Client: The target is a DUF6455 domain-containing protein from Phyllobacteriaceae: MGYFKLLDRISNRADLMERMMRKLGVREAVTQMPDAPSVMRNATIRCVSCSHSKECASWLDAATAPAHAPGYCRNRELFEFVADA

The starting antibody Fv, with heavy (HC) and light (LC) chains each numbered sequentially, is: VH: QVQLVESGGGVVRPGRSLRLSCAASGFTFSSYDMNWVRQAPGKGLEWVAYISYDGSEKYYRDSVKGRFTISRDDSKNTLYLQMNSLRTEDTAVYYCARDNDNDNDPDDTDLGMGVWGLGTTVTVSS VL: DIVMTQSPLSLSVTPGEPASISCRSSQSLSNPYGIQLIDWYLQKPGHSPQLLIYLGWLRASGVPDRFSGSGSGTEYTLKISRVEAEDVGVYYCMQKGPYSYTFGQGTKLEIK

The two are predicted to dock like this:
């Protein structure tokens, strides 16, 4: 069915999102948002549908204390919002 | 252009066999899981069988287990459905459908049956 | 097997008005990440099926943003914010299980 492969993709993209939040130093801010479970689910879905996951993974491996997510990141608006708060 | 073309349908008596083919083009066939889905006249969609991209996993709806066999030949970009011991309730249009890309990181693919053929008609009657 | 039950089975809508199609599953389709293992398909008259929504929420390539999916657990909804003439056809939900897929019975959408 591809069911287990589908679950692996979701898990992998959730990991990329988690790594991005840690790199940007916004993880705590995101988890403290109103309705944080829905915010996290929506952010994960954006990563599941993302077309730049290889580029994202490479950037995460190389980046040191970045101020901003890459321009292609679909969660960029979320991360900018919580960083300003 | 991405395309799936089914063939091999026909009219047969109960208890006979047919082999359906689905010719794939315009994409890397060996990277995708594949399905057969059927639709009886005037009825809804019914999933029939699944095969993984590497052929290592095959699943069937219960009503066809032991009678139908899904297979693939990646060298010919072709999906098959061998249908044995056909029954009148197997009468339907049979679609092949492309499922998930199993590339390690398939960035630009929809995670569902996003490509369908036009179908081939199987009629099982006395 | 998981049973998928659609309602209504038939729907007649005035162009420009919203439509809502429900699908109930006999078991939960949610995963631990809150992502729903359900797709939606449209079969237009005389055509093969086409994917509309996958994983409960995500629009397939080329699908207009007036289509949206929602729901969790055992209850799911496809919404069309403003129905157009091209939306006529039969809509199917489909559960994605580890060993089988199951379609709902279909919901026929017509224009008034």
């Amino acid at each position: 069915m591809g069911y287990f492969k589908l679950l692996d993709r979701i898990s992998n993209r959730a990991d990329l999102m988690e790594r991005m939040m840690r790199k940007l130093g916004v993880r705590e801010a995101v988890t403290q948002m109103p309705d944080a479970p829905s915010v996290m689910r929506n952010a994960t879905i954006r990563c599941v549908s993302c077309s730049h996951s290889k580029e994202c993974a490479s950037w995460l491996d190389a980046a040191t204390a970045p101020a901003h997510a890459p321009g292609y990141c679909r969660n960029r608006e979320l991360f900018e919002f919580v960083a300003d708060a | 252009q991405v395309q799936l073309v089914e063939s091999g349908g026909g009219v047969v008596r109960p208890g006979r066999s047919l082999r359906l083919s689905c010719a794939a083009s315009g994409f890397t066939f060996s990277s995708y899981d594949m399905n057969w889905v059927r639709q009886a006249p005037g009825k809804g969609l019914e999933w029939v069988a699944y095969i993984s991209y590497d052929g290592s996993e095959k699943y069937y709806r219960d009503s066809v287990k032991g009678r139908f066999t899904i297979s693939r030949d990646d060298s010919k970009n072709t999906l098959y459905l061998q249908m044995n011991s056909l029954r009148t309730e197997d009468t339907a249009v049979y679609y092949c459908a492309r499922d998930n890309d199993n590339d390690n990181d398939p960035d630009d693919t929809d995670l569902g049956m996003g490509v369908w053929g036009l179908g081939t008609t199987v009629t099982v009657s006395s | 097997d998981i049973v998928m039950t659609q309602s209504p089975l038939s729907l007649s809508v005035t162009p420009g008005e919203p439509a809502s199609i429900s699908c109930r599953s006999s078991q939960s389709l949610s995963n631990p990440y809150g992502i729903q293992l359900i797709d939606w398909y449209l079969q237009k008259p005389g055509h093969s099926p086409q994917l509309l929504i996958y994983l409960g929420w995500l629009r397939a390539s080329g699908v207009p943003d007036r289509f949206s999916g929602s729901g969790s657990g055992t209850e799911y909804t496809l919404k069309i914010s403003r129905v157009e003439a091209e939306d006529v056809g039969v809509y199917y939900c489909m559960q994605k299980g580890p060993y089988s897929y199951t379609f709902g019975q279909g919901t026929k959408l017509e224009i008034k």

Consultant: All structures and binding outcomes here are predicted rather than measured.

Client: Round one changes LC Gly97, which grazes target Tyr3, to Trp. Which word fits the predicted binding, stronger or weaker?

Consultant: Weaker. Trp still only grazes Tyr3, while the pose shifts and LC Trp57 moves from target Arg41 to Asn42. The large ring may not fit without displacing the binder.

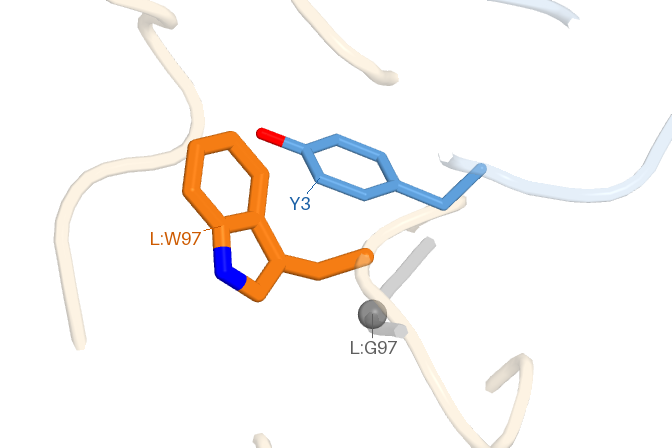
LC Gly97 to Trp beside target Tyr3, with the old residue gray, the new one orange and the target blue. Each close-up shows one of several predicted models, with close polar atoms joined by dashes; some don't hold up in repeat predictions, and the text doesn't count them.

Client: HC Tyr50 lies against target Met1 and hydrogen-bonds to the Gly2 backbone. Is Tyr50 to Ala worth it?

Consultant: Not for binding; little change is expected. Ala makes no lasting contact, but HC Asp101 and Asp103 gain salt bridges to target Arg9, which may compensate.

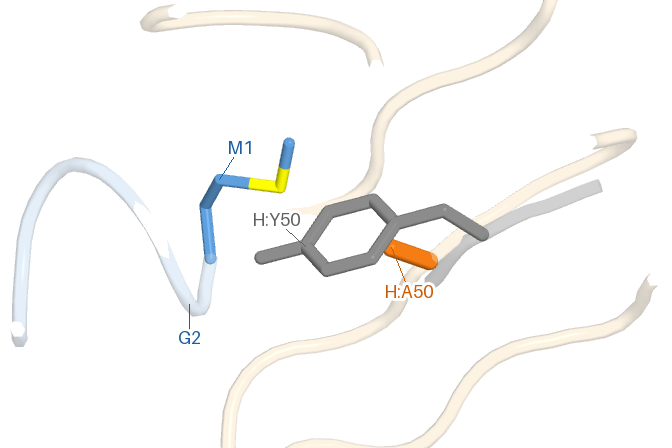
HC Tyr50 to Ala, with target Met1 and Gly2.

Client: LC Leu55 rests on target Leu6, and LC Gly97 grazes target Tyr3. Is Leu55 to Met with Gly97 to Val predicted to strengthen or weaken binding?

Consultant: It is predicted to weaken it. No reliable pose emerges, so contacts cannot explain the drop, and neither substitution can be blamed alone.

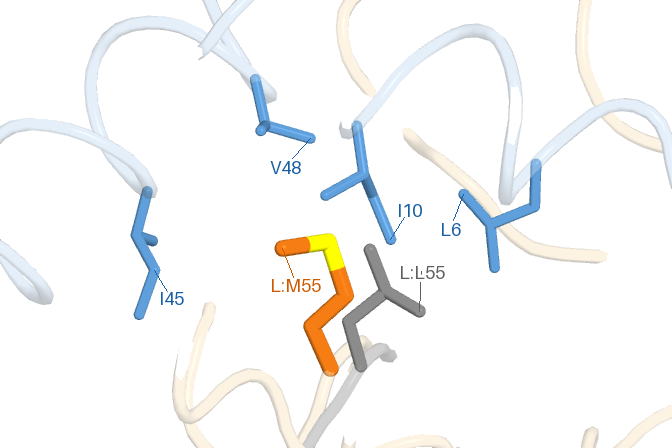
LC Leu55 to Met, with target Leu6, Ile10, Ile45 and Val48.

Client: HC Tyr53 brushes target Lys5, and LC Leu55 contacts target Leu6. Suppose I claim that Tyr53 to Phe with Leu55 to Tyr binds better. Do you agree?

Consultant: I disagree; predicted binding is far worse. Again the pose is uncertain. Both pairs that replace LC Leu55 lose ground, hinting that leucine suits this site, though neither isolates it.

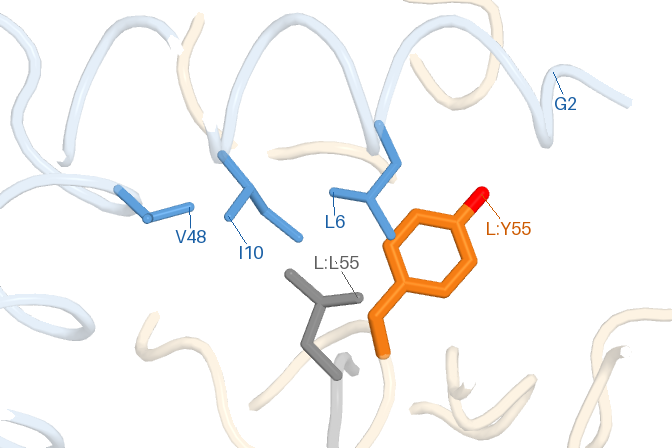
LC Leu55 to Tyr, with target Gly2, Leu6, Ile10 and Val48.

Client: Evaluate HC Asn102 to Gln with LC Gly97 to Phe. The originals just reach target Lys5 and Tyr3, respectively. Better, worse or equivalent?

Consultant: Worse, by prediction, with no dependable pose to inspect. Trp, Val and Phe at LC 97 all appear in weaker variants, suggesting limited room or a need for glycine's flexibility.

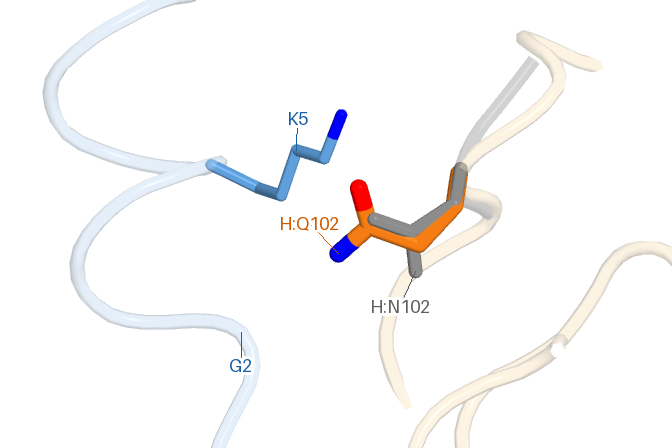
HC Asn102 to Gln, overlaid on the earlier design's pose, with target Gly2 and Lys5.

Client: LC Ser30 has no stable target contact, and LC Lys96 skims target Tyr3 and Leu6. Should Ser30 to Lys with Lys96 to Val be avoided?

Consultant: Yes, predicted binding drops. Val96 packs against target Tyr3, while Lys30 finds no partner. In a shifted pose, HC Asn102 reaches target Ser49 and Ser51 and HC Asp103 pairs with target Arg9, but LC Trp57 leaves target Arg41. These mixed changes don't explain the drop.

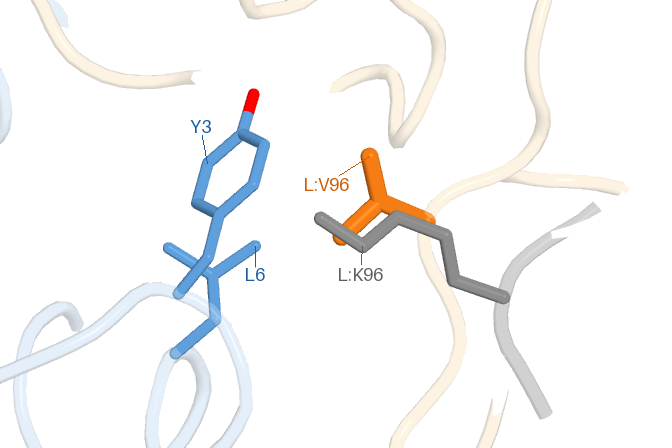
LC Lys96 to Val, with target Tyr3 and Leu6.

Client: HC Asp105 makes no lasting contact. LC Tyr33 covers target Ile10, Ser11 and Ala14 and hydrogen-bonds to Ser11. With Asp105 to Pro and Tyr33 to Phe, is binding stronger or weaker?

Consultant: Weaker in the model, so the starting design remains the current lead. Phe keeps Ile10 and Ser11 but loses Ala14 and, lacking a hydroxyl, the hydrogen bond. That may be the cost, though proline could also strain its loop without touching the target.

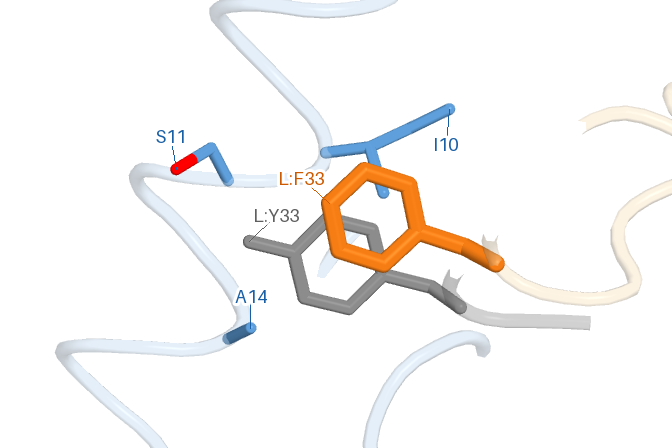
LC Tyr33 to Phe, with target Ile10, Ser11 and Ala14.

Client: LC Leu29 has no regular target partner, and LC Leu58 sits on target Ile45 and Ser49. Is Leu29 to Phe with Leu58 to Glu worthwhile?

Consultant: Probably, yes. A gain in binding is predicted, and this becomes the current lead. Phe29 reaches target Tyr3. Glu58 keeps leucine's contacts while adding a hydrogen bond to target Ser49 and a salt bridge to Arg74. The pose also shifts, bringing HC Asn100 to target Met1 and HC Pro106 to target Arg13 and Lys54. Aromatic packing and charge pairing may both contribute.

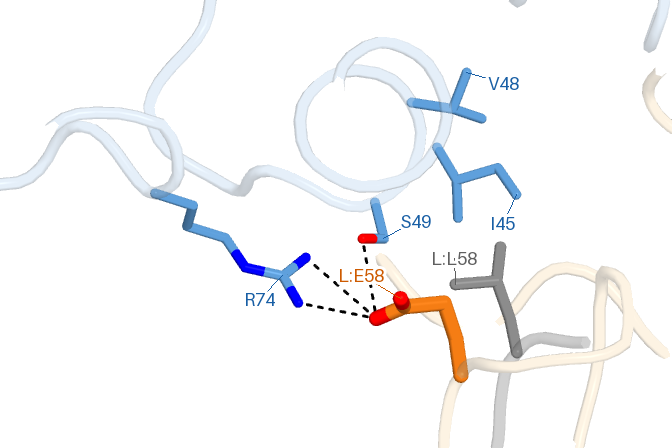
LC Leu58 to Glu, with target Ile45, Val48, Ser49 and Arg74.

Client: HC Tyr50 and Asn100 hydrogen-bond to the target backbone at Gly2 and Met1, respectively. Does Tyr50 to Gln with Asn100 to Val strengthen or weaken binding?

Consultant: Neither; predicted binding stays about the same, and the pair is not kept. Gln50 preserves the Gly2 bond and touches Met1, while Val100 trades Met1 for target Lys5 and Leu6. New packing plausibly offsets the lost backbone bond.

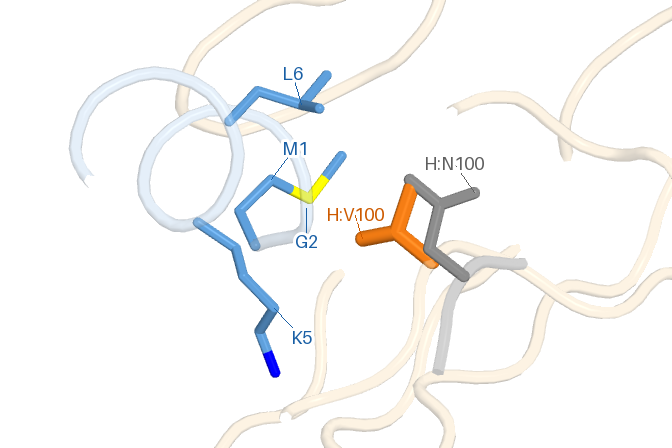
HC Asn100 to Val, with target Met1, Gly2, Lys5 and Leu6.

Client: HC Asp108 hydrogen-bonds through its backbone to target Arg9. My claim is that Asp108 to Ser beats the current lead. Agree or disagree?

Consultant: Agree; it is predicted to bind better and is carried forward. The Arg9 bond persists, and HC Asn100 loses its backbone bond to target Met1, so the contacts don't account for the gain. Serine may simply suit the loop's shape.

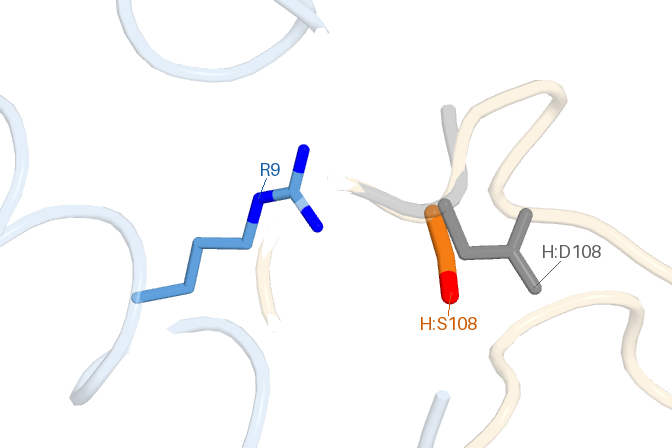
HC Asp108 to Ser, with target Arg9.

Client: HC Ser108 now holds that backbone bond to target Arg9. Is Ser108 to Asn better, worse or equivalent?

Consultant: A worse binder, as modelled. Asn hardly reaches Arg9, and HC Asp103 loses a salt bridge to target Lys5. Even a modest polar swap apparently can unsettle this loop.

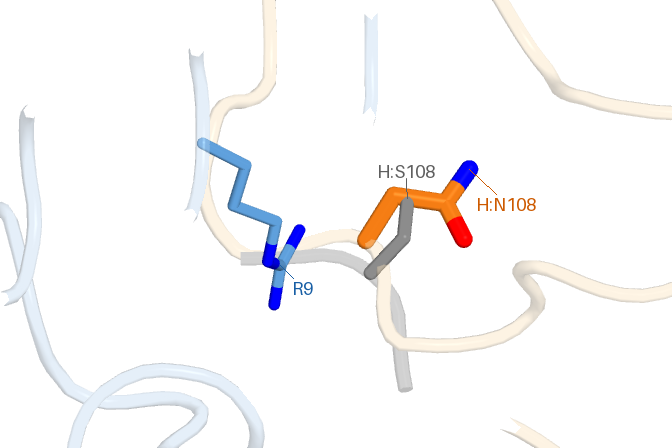
HC Ser108 to Asn, with target Arg9.

Client: HC Asp99 touches target Met1 and hydrogen-bonds to its backbone, while HC Ser108 bonds to target Arg9. Should I avoid Asp99 to Leu with Ser108 to Tyr?

Consultant: Not necessarily; it is predicted to be neutral, so the current lead stands. Both new side chains contact Met1, and HC Asp101 picks up a bond to that residue's backbone. Tyr108 lies against Arg9 and keeps the backbone bond, which suggests that size alone is not asparagine's problem.

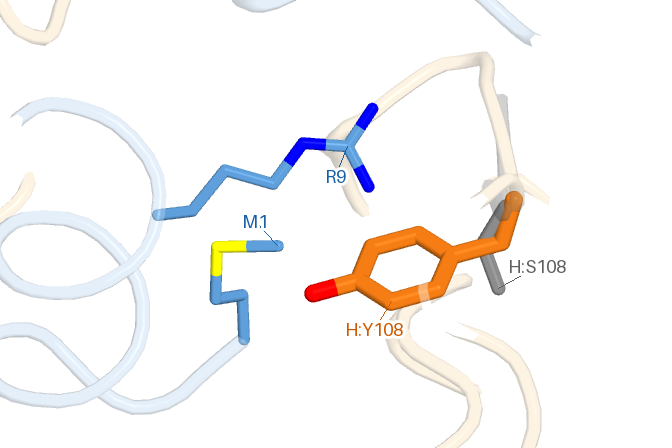
HC Ser108 to Tyr, with target Met1 and Arg9.

Client: HC Asp101 touches target Met1 and forms a salt bridge with Lys5. LC Trp57 rests on target Asn42 and Ile45. Will Asp101 to Ile with Trp57 to Met strengthen or weaken binding?

Consultant: It is predicted to strengthen it, and both join the current lead. Ile101 packs against target Lys5 and Leu6, and Met57 keeps tryptophan's partners. HC Leu111 and LC Lys96 also close on Leu6. Burying that hydrophobic residue may outweigh losing the salt bridge and LC Tyr33's hydrogen bond to target Ser11, but neither substitution earns the credit alone.

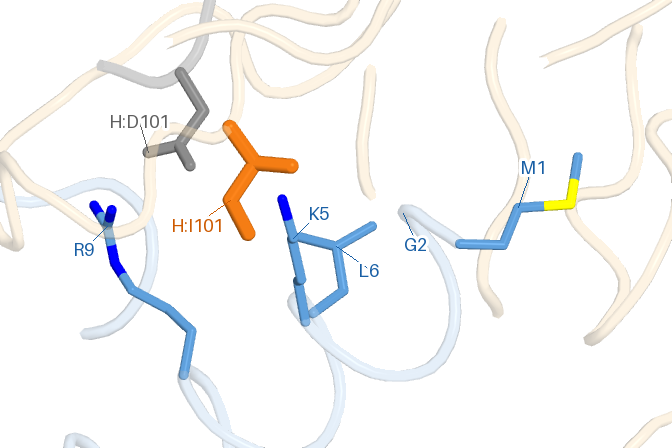
HC Asp101 to Ile, with target Met1, Gly2, Lys5, Leu6 and Arg9.

Client: HC Asp107 forms a salt bridge with target Arg13, contacts Ser51 through Ser53 and hydrogen-bonds to Ser53. LC Ile35 sits among target Ile10, Thr44 and Ile45. Asp107 to Tyr with Ile35 to Asp: stronger or weaker?

Consultant: Weaker is the prediction. Tyr107 touches target Ser51 and Lys54 but forfeits the salt bridge and hydrogen bonds, while Asp35 holds no contact. Removing a well-paired charge and placing one against a largely hydrophobic patch could each hurt.

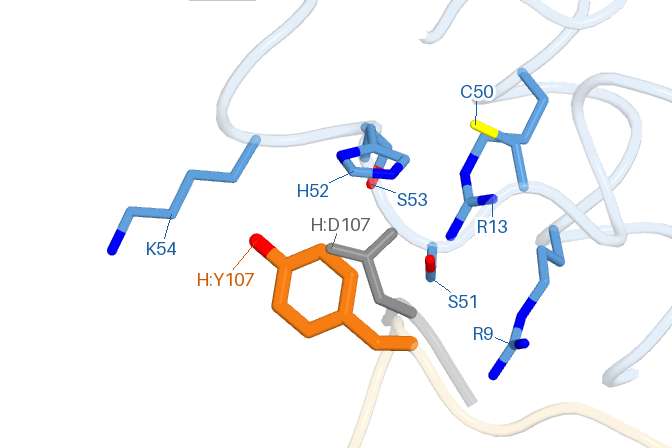
HC Asp107 to Tyr, with target Arg9, Arg13 and Cys50 through Lys54.

Client: HC Leu111 lies on target Leu6 and Arg9, and LC Asn31 on target Leu7. Is Leu111 to Asp with Asn31 to Trp worth making?

Consultant: Probably not; binding is predicted to fall. Trp31 keeps Leu7 and adds target Tyr3, but Asp111 only brushes Leu6, and HC Ile101 loses target Lys5 and Leu6. A charge beside Leu6 may disrupt the packing, although tryptophan could share the blame.

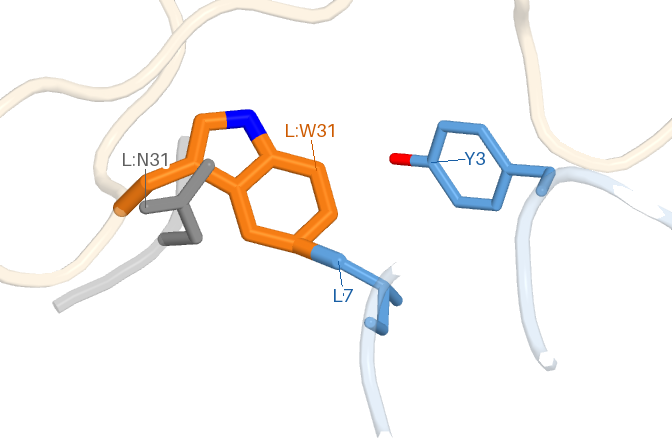
LC Asn31 to Trp, with target Tyr3 and Leu7.

Client: HC Pro106 touches target Lys54, and its backbone bonds to target Arg9 and Arg13. LC Ser100 grazes target Met1. Would you agree that Pro106 to Glu with Ser100 to Pro binds better?

Consultant: No, it is expected to bind worse. Glu106 retains those interactions, but Pro100 has no lasting contact. HC Trp47, HC Leu111 and LC Phe29 come away from target Met1, Leu6 and Tyr3, respectively. Looser packing there may outweigh gains at target Gly2 and Val48.

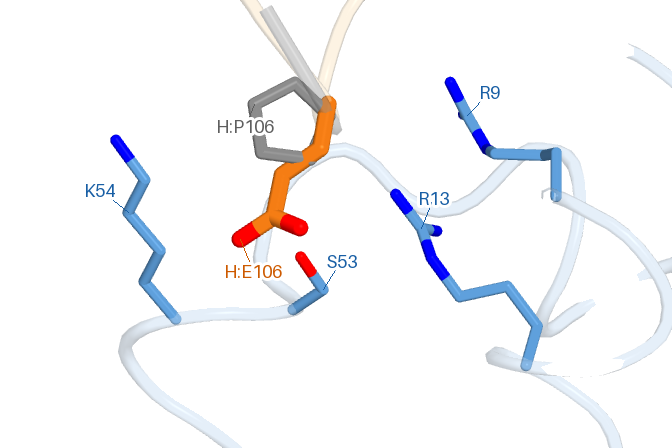
HC Pro106 to Glu, with target Arg9, Arg13, Ser53 and Lys54.

Client: Evaluate HC Pro106 to Gly with LC Met57 to Ala. The proline engages target Arg9, Arg13 and Lys54, and the methionine target Asn42 and Ile45. Better, worse or equivalent?

Consultant: Predicted binding is worse. Neither new residue stays in touch with the target, and HC Glu57 loses its bond to the target's Met1 backbone. Glycine may loosen the loop, and alanine is probably too short to reach.

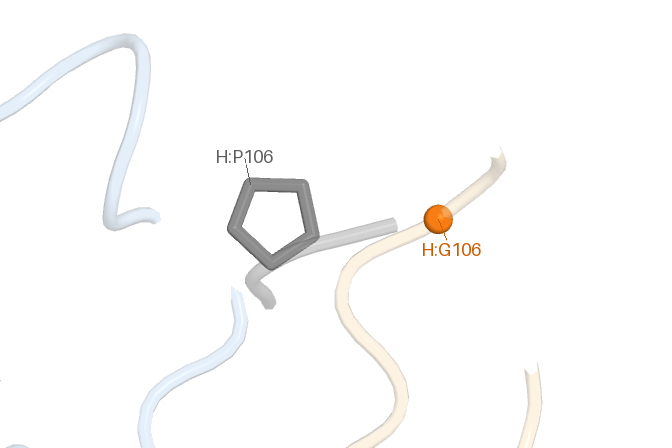
HC Pro106 to Gly, with the old binder overlaid on the new pose and no target residue near enough to draw.

Client: Which design is best overall?

Consultant: The one from round thirteen, carrying LC Leu29 to Phe, Trp57 to Met and Leu58 to Glu, plus HC Asp101 to Ile and Asp108 to Ser. It is predicted to bind far better than the start, with a confidently modelled interface.

Its sequence is: VH: QVQLVESGGGVVRPGRSLRLSCAASGFTFSSYDMNWVRQAPGKGLEWVAYISYDGSEKYYRDSVKGRFTISRDDSKNTLYLQMNSLRTEDTAVYYCARDNINDNDPDSTDLGMGVWGLGTTVTVSS VL: DIVMTQSPLSLSVTPGEPASISCRSSQSFSNPYGIQLIDWYLQKPGHSPQLLIYLGMERASGVPDRFSGSGSGTEYTLKISRVEAEDVGVYYCMQKGPYSYTFGQGTKLEIK

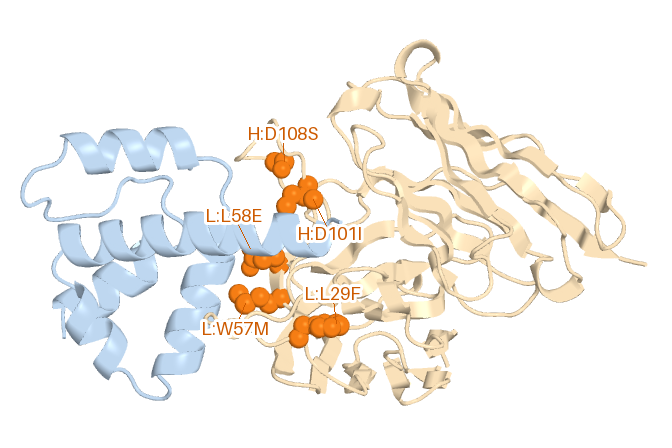
The final complex, with the target pale blue, the binder pale orange and side chains that differ from the start as orange spheres.

Client: What does this target want from a binder?

Consultant: The predictions favor hydrophobic and aromatic side chains along the target's first helix: LC Phe29, Leu37 and Pro98 around target Tyr3, HC Ile101 and Leu111 on target Leu6, and LC Tyr33 and Ile35 on target Ile10. LC Ile35, Leu55 and Met57 cover target Ile45 on another helix. Aromatic residues surround target Met1, though HC Tyr50 appears replaceable.

They also favor acids that meet the target's basic residues: LC Glu58 with Arg74, HC Asp107 with Arg13, and HC Asp33 and Asp103 with Lys5. HC Pro106 and Ser108 offer backbone hydrogen bonds to target Arg9, and in the final design the serine side chain bonds to it too. A nearby positive charge does not always call for an acid, since Ser outperforms Asp at HC 108.

The predictions argue against bulk at LC 97 and Asn at HC 108. More tentatively, because those substitutions come in pairs, they disfavor replacing LC Leu55, HC Pro106 or HC Asp107, and putting Asp on the hydrophobic contacts at LC 35 and HC 111.